# Nanobody mutations against a heme-binding protein

The target is a heme-binding protein from Pseudomonadota.

Target sequence: MHSKPVIGLAEVTRVLEAARQHALAEQWPVTIVVVDDGGHPLALQRLDGCAPASAYIAMEKARTSALGRKETRDYEDMVNRGRTAFVTAPLLTCLEGGVPLQVQGQVVGAIGVSGVKPDQDAQVAKAGAAAL

Starting nanobody (VHH), numbered sequentially along the chain: QLQLVESGGGLVQPGGSLRLSCEASGFISSIIFEGWYRQAPGKQRELVAYILLGIFIGYADSVKGRFTISRDNAKNTVYLQMNSLRPEDTAIYYCAKAAVDDEDESYDYWGKGTPVTVSS

A model of the two together, with the target as the first chain:
Amino acid sequence: MHSKPVIGLAEVTRVLEAARQHALAEQWPVTIVVVDDGGHPLALQRLDGCAPASAYIAMEKARTSALGRKETRDYEDMVNRGRTAFVTAPLLTCLEGGVPLQVQGQVVGAIGVSGVKPDQDAQVAKAGAAAL
Amino acid sequence: QLQLVESGGGLVQPGGSLRLSCEASGFISSIIFEGWYRQAPGKQRELVAYILLGIFIGYADSVKGRFTISRDNAKNTVYLQMNSLRPEDTAIYYCAKAAVDDEDESYDYWGKGTPVTVSS
């Protein structure tokens, strides 16, 4: 049997607040989602001005990043380079804005952001990940 | 509770400089965000400079290259150095911080503001 660190509410709260503050500072109306390492939701905040569809997209980006153990940008890059079959893979949303949360090289969760341009979504996600 | 006190505002001619200070007192648990906002008469309050997680610094486009935010940890003070001031920089400047407490609740703290007037 193996042991692993498990993300707690204290870490989720810091991650969410740092992402929220970055998005507010840049005036980017986004949804921010934090999930555990199994892709199960731990927190969601939709900022005012963010389209409702982005709430669901952010959730998919977070889950994809947690299950894939990598940034969702990597999947988007593969599709953009012509590996379009990736869009048929289950549980894989190939849209930049999902970032894994890691402790000592171990993925303990992920943060997903949607509502603005993909690189801006990822910047908010990375600001949140830095608070871990 | 955290209390924020701004100082350093005043009247200055265009092209001049001012340094604003925001001194914090009281218990601080987990500071996420420290920022300077301004509000001109009849306008919405806007963020002009910030420090996120003590590491990431950002500026509004209108002040880039002219304003610098910094922190002196020993004095628990955040500064805003304002150079090459213009009449459109005239506003009340507010210091603000966002924190997460030991019960995992988020709080915003605001100073009372310090007025800055730039006029010839």

All structures here are computed, and every verdict on binding comes from a prediction of the interface, not a measurement.

## Step 1: I28→T and A98→V

Together, I28→T in CDR1 and A98→V in CDR3 are a predicted gain, and the pair becomes the baseline. Position 28 makes no steady target contact with either side chain. A98 touches target Q21, while the branched valine also reaches target E17, making it the likelier contributor, although neither mutation is tested alone. Elsewhere, binder F56 picks up target A127, and binder D108 no longer sits near the like charge of target E17.

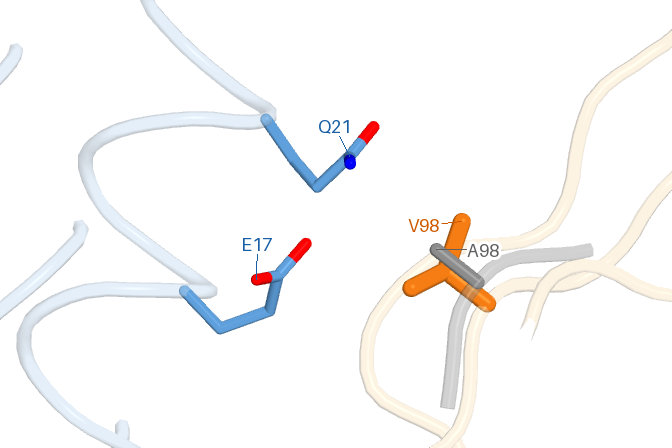
A98→V beside target E17 and Q21, with the old side chain in gray, the new one in orange and target residues in blue. Dashes in these pictures mark polar contacts in a single prediction; some don't hold up in repeat predictions, and the text doesn't count them.

## Step 2: F33→G

The calculation strongly disfavors F33→G in CDR1. In the baseline, the phenylalanine ring rests against target Q21; with glycine, the nanobody cannot be placed reliably. Removing the side chain probably leaves a gap and may also loosen the loop. F33 stays.

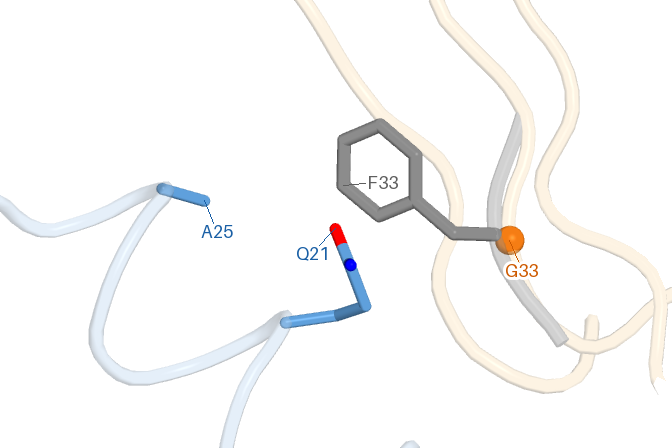
F33→G laid onto the baseline pose, with target Q21 and A25.

## Step 3: L52→F and F56→R

The CDR2 mutations L52→F and F56→R produce a large predicted loss. Baseline L52 lies against target H22, and F56 covers target A127 and A130. The variant has no dependable binding geometry. Extra bulk at 52 or a charge facing the alanines could be responsible, and this step cannot separate them.

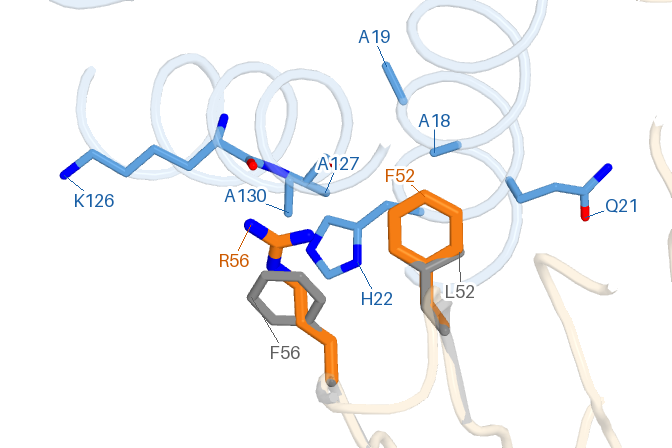
L52→F and F56→R overlaid on the baseline pose, near target A18, H22, A127 and A130.

## Step 4: F56→R

On its own, F56→R is predicted to bind far worse. The modelled complex is again uncertain, so this mutation is enough for a large loss. The methyl groups of target A127 and A130 suit a nonpolar ring but offer arginine no charge partner, and nearby target K126 may repel it.

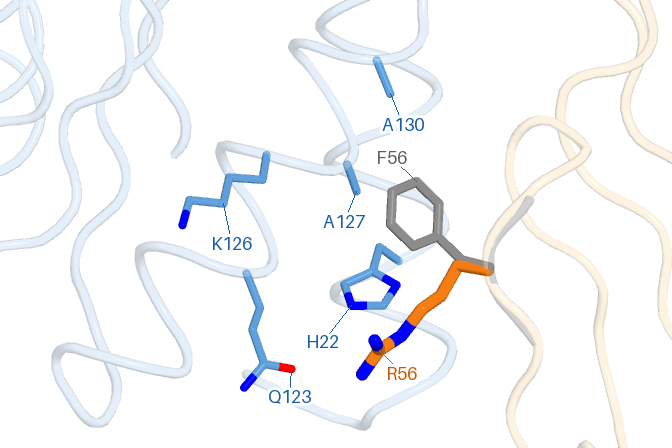
F56→R superimposed on the baseline pose, with target K126, A127 and A130.

## Step 5: F56→R and V98→A

Pairing F56→R with the reversion V98→A is heavily disfavored, and the baseline stands. The variant gives up both the ring over target A127 and A130 and the valine against target E17 and Q21, and no trustworthy arrangement emerges. Since arginine alone is so costly, little can be learned here about alanine at 98.

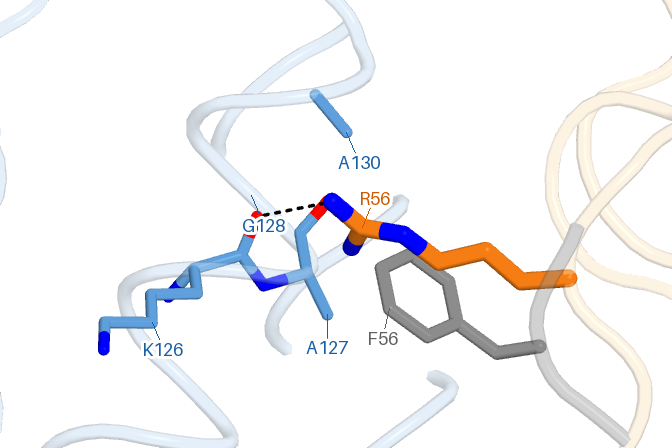
F56→R with target K126, A127, G128 and A130.

## Step 6: D104→G

D104→G in CDR3 brings a large predicted gain and joins T28 and V98 in the baseline. The aspartate lies against target A10 and T13, whereas glycine forms a backbone hydrogen bond to T13. Glycine can adopt backbone angles that other residues resist, which may let the loop settle against the helix. Removing a charge from an acidic loop near target E17 may also help.

The gain comes despite lost contacts: binder Y50 gives up its hydrogen bond to target E26, F56 leaves target A127, and V98 leaves target Q21.

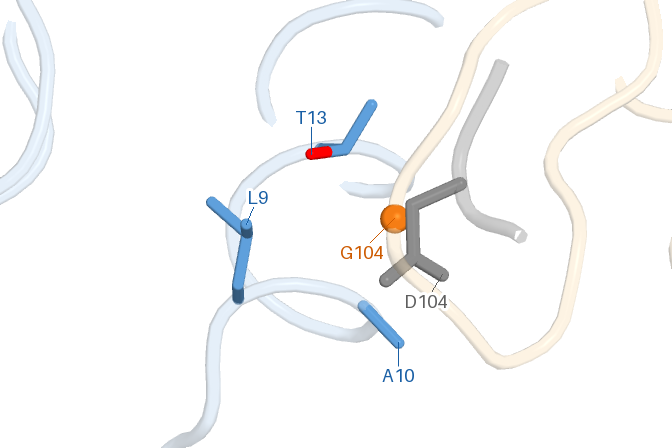
D104→G next to target L9, A10 and T13.

## Step 7: L52→H

L52→H is predicted to be severely damaging. In the current baseline, this CDR2 leucine sits against target A18, a small nonpolar contact. With histidine, the model finds no convincing way to seat the nanobody. A rigid, polar ring probably fits this spot less well than an aliphatic side chain, and leucine is retained.

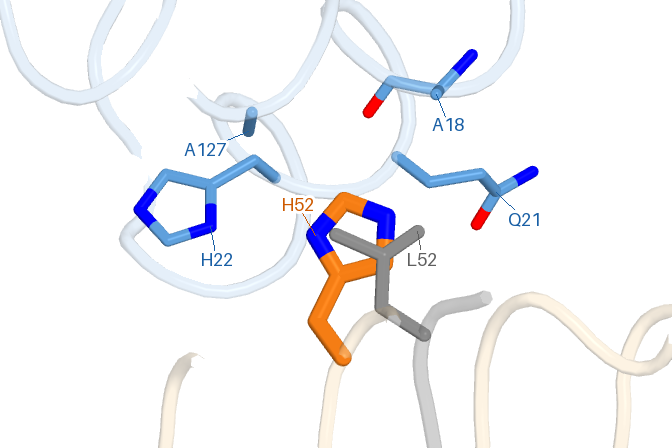
L52→H among target A18, Q21, H22 and A127.

## Step 8: F33→T

With F33→T, the nanobody is predicted to bind worse. Threonine keeps the contact with target Q21, and binder S30 even gains one with target R14, so the contacts alone do not explain the loss. The ring may simply cover more surface or support the neighboring loops better. The baseline keeps F33.

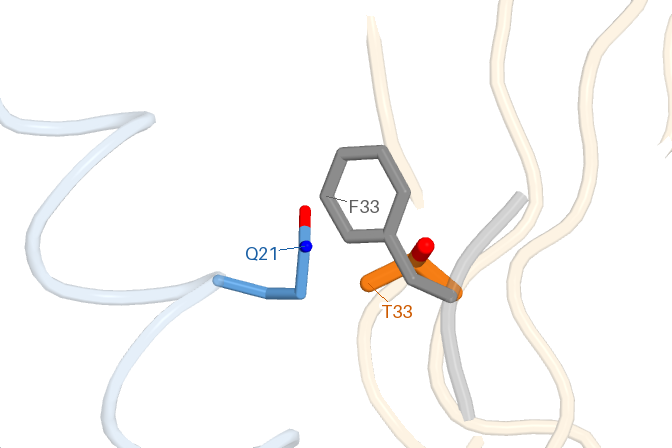
F33→T facing target Q21.

## Step 9: L53→F and S106→H

Combining L53→F in CDR2 with S106→H in CDR3 gives a steep predicted loss. Baseline L53 nestles among target A18, A130 and A131, while S106 hydrogen-bonds to target E17. The variant's position on the target is unresolved. Both mutations put rings where smaller side chains fit, so crowding is plausible at either site.

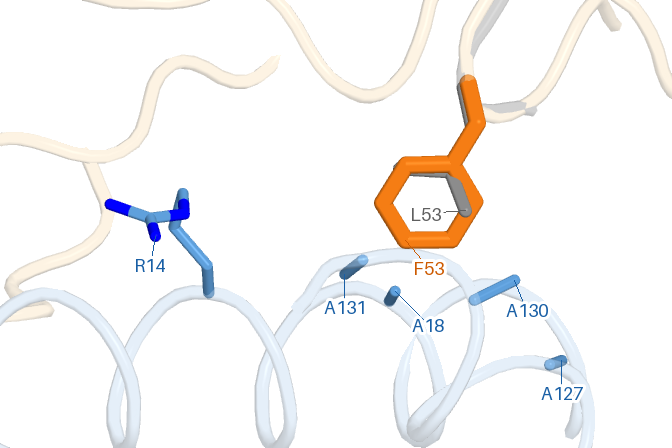
L53→F placed on the baseline pose, with target A18, A130 and A131.

## Step 10: F33→H and Y50→I

F33→H with Y50→I is strongly disfavored by the calculation. In the baseline, F33 meets target Q21 and Y50, in CDR2, meets target A25; the variant yields no reliable complex. Histidine makes the first ring smaller and more polar, and isoleucine removes the second. Either could weaken the aromatic cover along this helix.

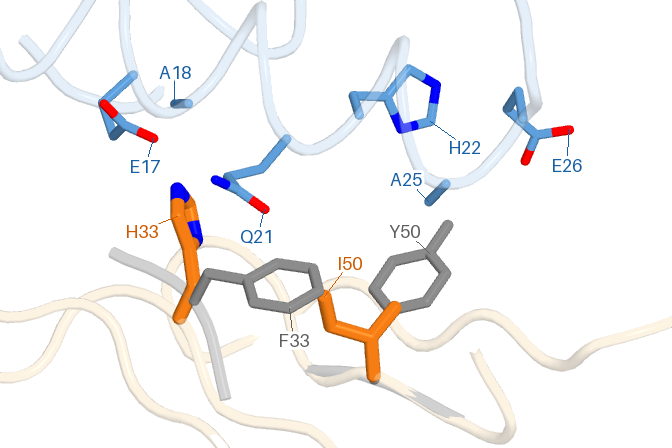
F33→H and Y50→I overlaid on the baseline pose, alongside target Q21, H22, A25 and E26.

## Step 11: I32→E

A large predicted loss follows from I32→E in CDR1. Isoleucine fits against target R14, E17 and A18, while glutamate only grazes these residues and target A131. A salt bridge to R14 might seem possible, but the site appears to need nonpolar bulk, and E17 presents a like charge. Binder Y50 regains its hydrogen bond to target E26 and F56 its contact with target A127, without making up the difference.

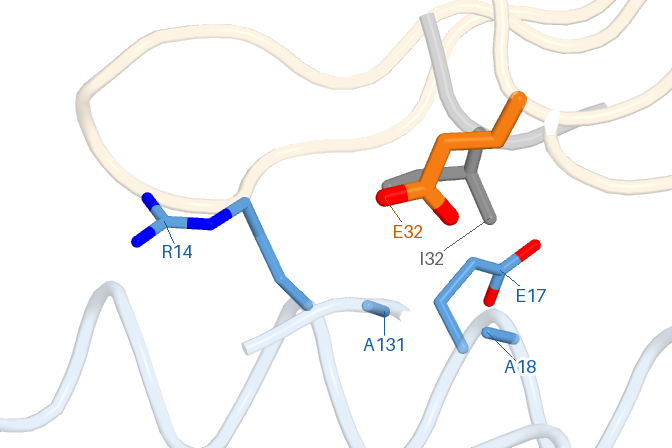
I32→E with target R14, E17, A18 and A131.

## Step 12: V98→I and S106→T

The CDR3 pair V98→I and S106→T is predicted to bind worse than the baseline. Isoleucine keeps target E17 and adds target Q21, but threonine lacks serine's hydrogen bond to E17 and only brushes that residue and target T13. Binder I32 also loses target A18, and V100 loses target E17. Each mutation adds just one carbon, yet together they seem to disturb the fit of their neighbors. Neither is kept.

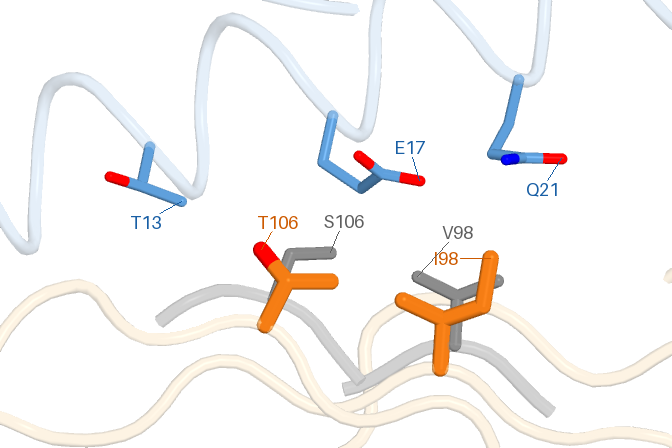
V98→I and S106→T near target T13, E17 and Q21.

## Step 13: S106→Y

S106→Y is sharply disfavored. The baseline serine hydrogen-bonds to target E17, while the tyrosine variant has no credible placement. Tyrosine also carries a hydroxyl, but at the far end of a large ring, probably too far out to make the same bond without pushing CDR3 off the helix.

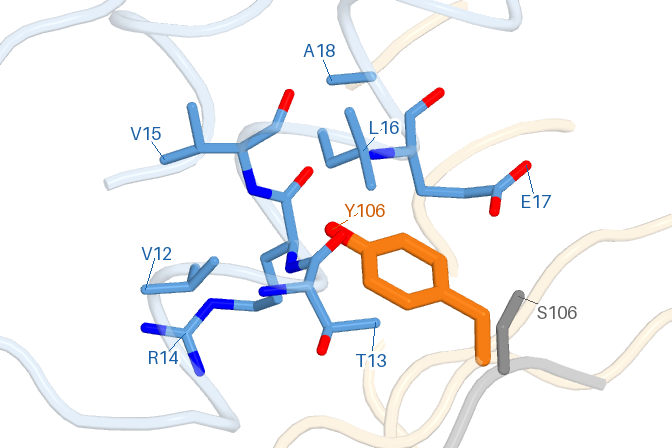
S106→Y laid onto the baseline pose, beside target T13, R14, L16 and E17.

## Step 14: I32→V and V100→D

Introducing I32→V and V100→D is predicted to be highly damaging. Baseline I32 contacts target R14, E17 and A18, and V100 in CDR3 contacts target T13, R14 and E17. The variant's binding mode is uncertain. Valine shortens the reach at 32, while aspartate brings a negative charge toward E17; how the loss divides between them is unknown.

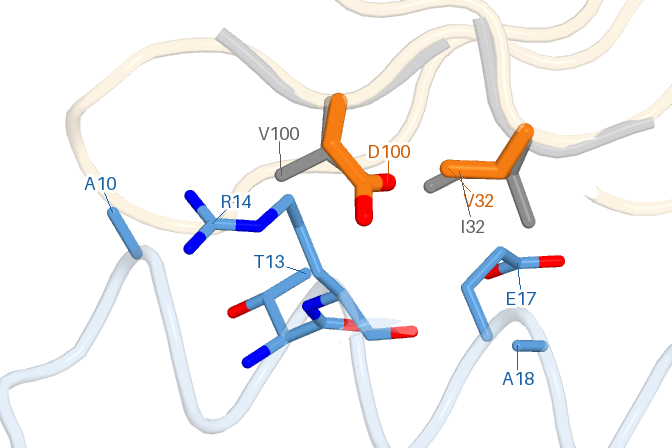
V100→D and I32→V superimposed on the baseline pose, with target T13, R14, E17 and A18.

## Step 15: L52→F

Taken alone, L52→F is a major predicted loss. Leucine's contact with target A18 gives way to a complex too uncertain to interpret. Phenylalanine is nonpolar, so polarity cannot be the whole problem at this position. Together with the histidine result, this suggests a space poorly shaped for rings.

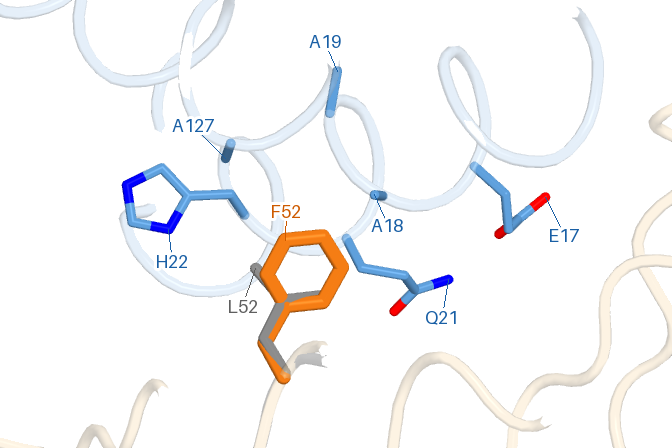
L52→F set on the baseline pose, among target A18, Q21, H22 and A127.

## Step 16: Y50→W and L52→Y

A nanobody carrying Y50→W and L52→Y is predicted to bind much worse. Both mutations enlarge CDR2 side chains that already meet alanines, target A25 for Y50 and target A18 for L52, and no well-defined complex results. The outcome fits the trouble with other rings at 52, but leaves the effect of tryptophan open.

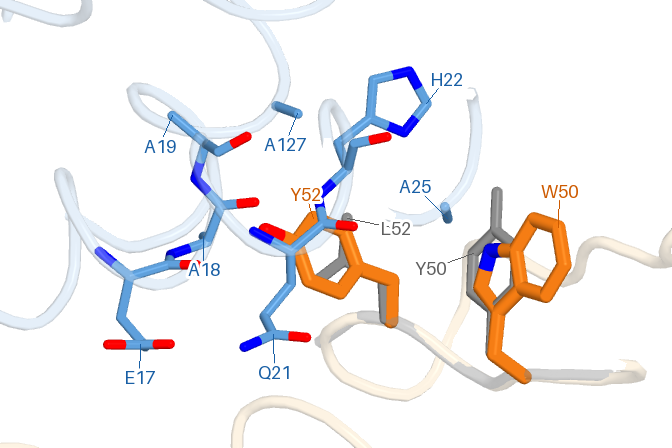
L52→Y and Y50→W overlaid on the baseline pose, with target A18, Q21, H22 and A25.

## Step 17: I32→V and G104→R

The calculation heavily disfavors I32→V with G104→R. Valine holds on to target E17 but loses target R14 and A18. Arginine lies against target L9 and T13, without glycine's backbone hydrogen bond to T13. Either loss could matter. The contacts given up in step 6 return (binder Y50, F56 and V98 with target E26, A127 and Q21, respectively), suggesting that they accompany a less favorable seating.

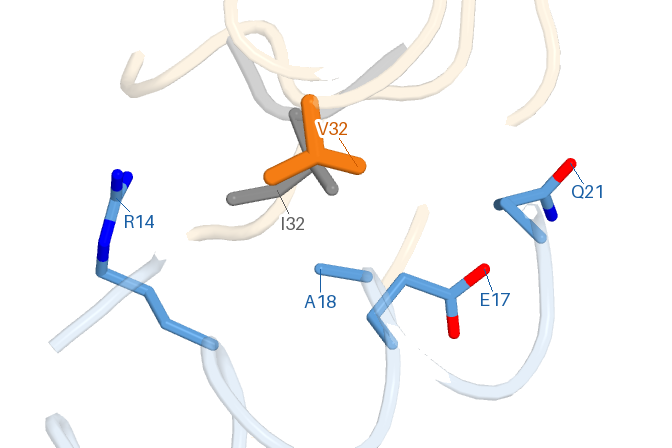
I32→V beside target R14, E17, A18 and Q21.

## Step 18: F33→P and V98→A

F33→P plus V98→A amounts to a large predicted loss. Baseline F33 and V98 contact target Q21 and E17, respectively, but neither replacement keeps a steady contact, and the nanobody adopts a different pose. Proline may distort CDR1, and alanine has less reach, though their effects are not separated here.

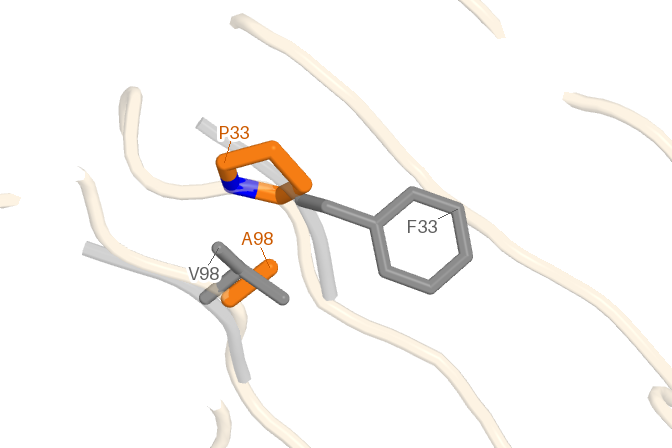
V98→A and F33→P, with the old binder laid onto the new pose and no target residue close enough to draw.

## The resulting design

The best design is the baseline from step 6, carrying I28→T, A98→V and D104→G. It is predicted to bind far better than the start, and its interface is modelled with confidence.

Final sequence: QLQLVESGGGLVQPGGSLRLSCEASGFTSSIIFEGWYRQAPGKQRELVAYILLGIFIGYADSVKGRFTISRDNAKNTVYLQMNSLRPEDTAIYYCAKVAVDDEGESYDYWGKGTPVTVSS

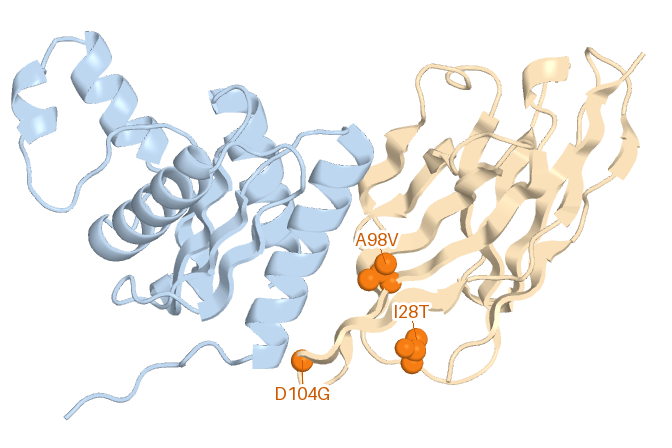
The whole final complex, with the target in pale blue, the binder in pale orange and the side chains that differ from the start as orange spheres.

## What this target wants from a binder

The predictions favor closely fitted nonpolar side chains along the target helix from T13 to A25, extending onto target A130 and A131. Binder I32, V98 and V100 supply branched aliphatic groups around target E17. Binder L52 and L53 cover target A18, with L53 also reaching A130 and A131. Farther along, aromatic F33 meets target Q21, while Y50 and framework L47 meet target A25.

In CDR3, the calculation favors small residues that hydrogen-bond at close range: glycine at 104, through its backbone to target T13, and serine at 106, to target E17. D104→G is the only predicted gain traced to a single mutation.

Single mutations argue against glutamate at binder position 32, glycine or threonine at 33, rings at 52 and tyrosine at 106. Arginine at 56 is also disfavored on the earlier baseline, although F56 is not among the final contacts. Warnings against shortening I32, enlarging Y50 or L53, or putting a charge at 100 are less certain, because they rest on paired mutations. Overall, the predictions favor keeping the nonpolar contacts snug and uncharged, and positions 104 and 106 small.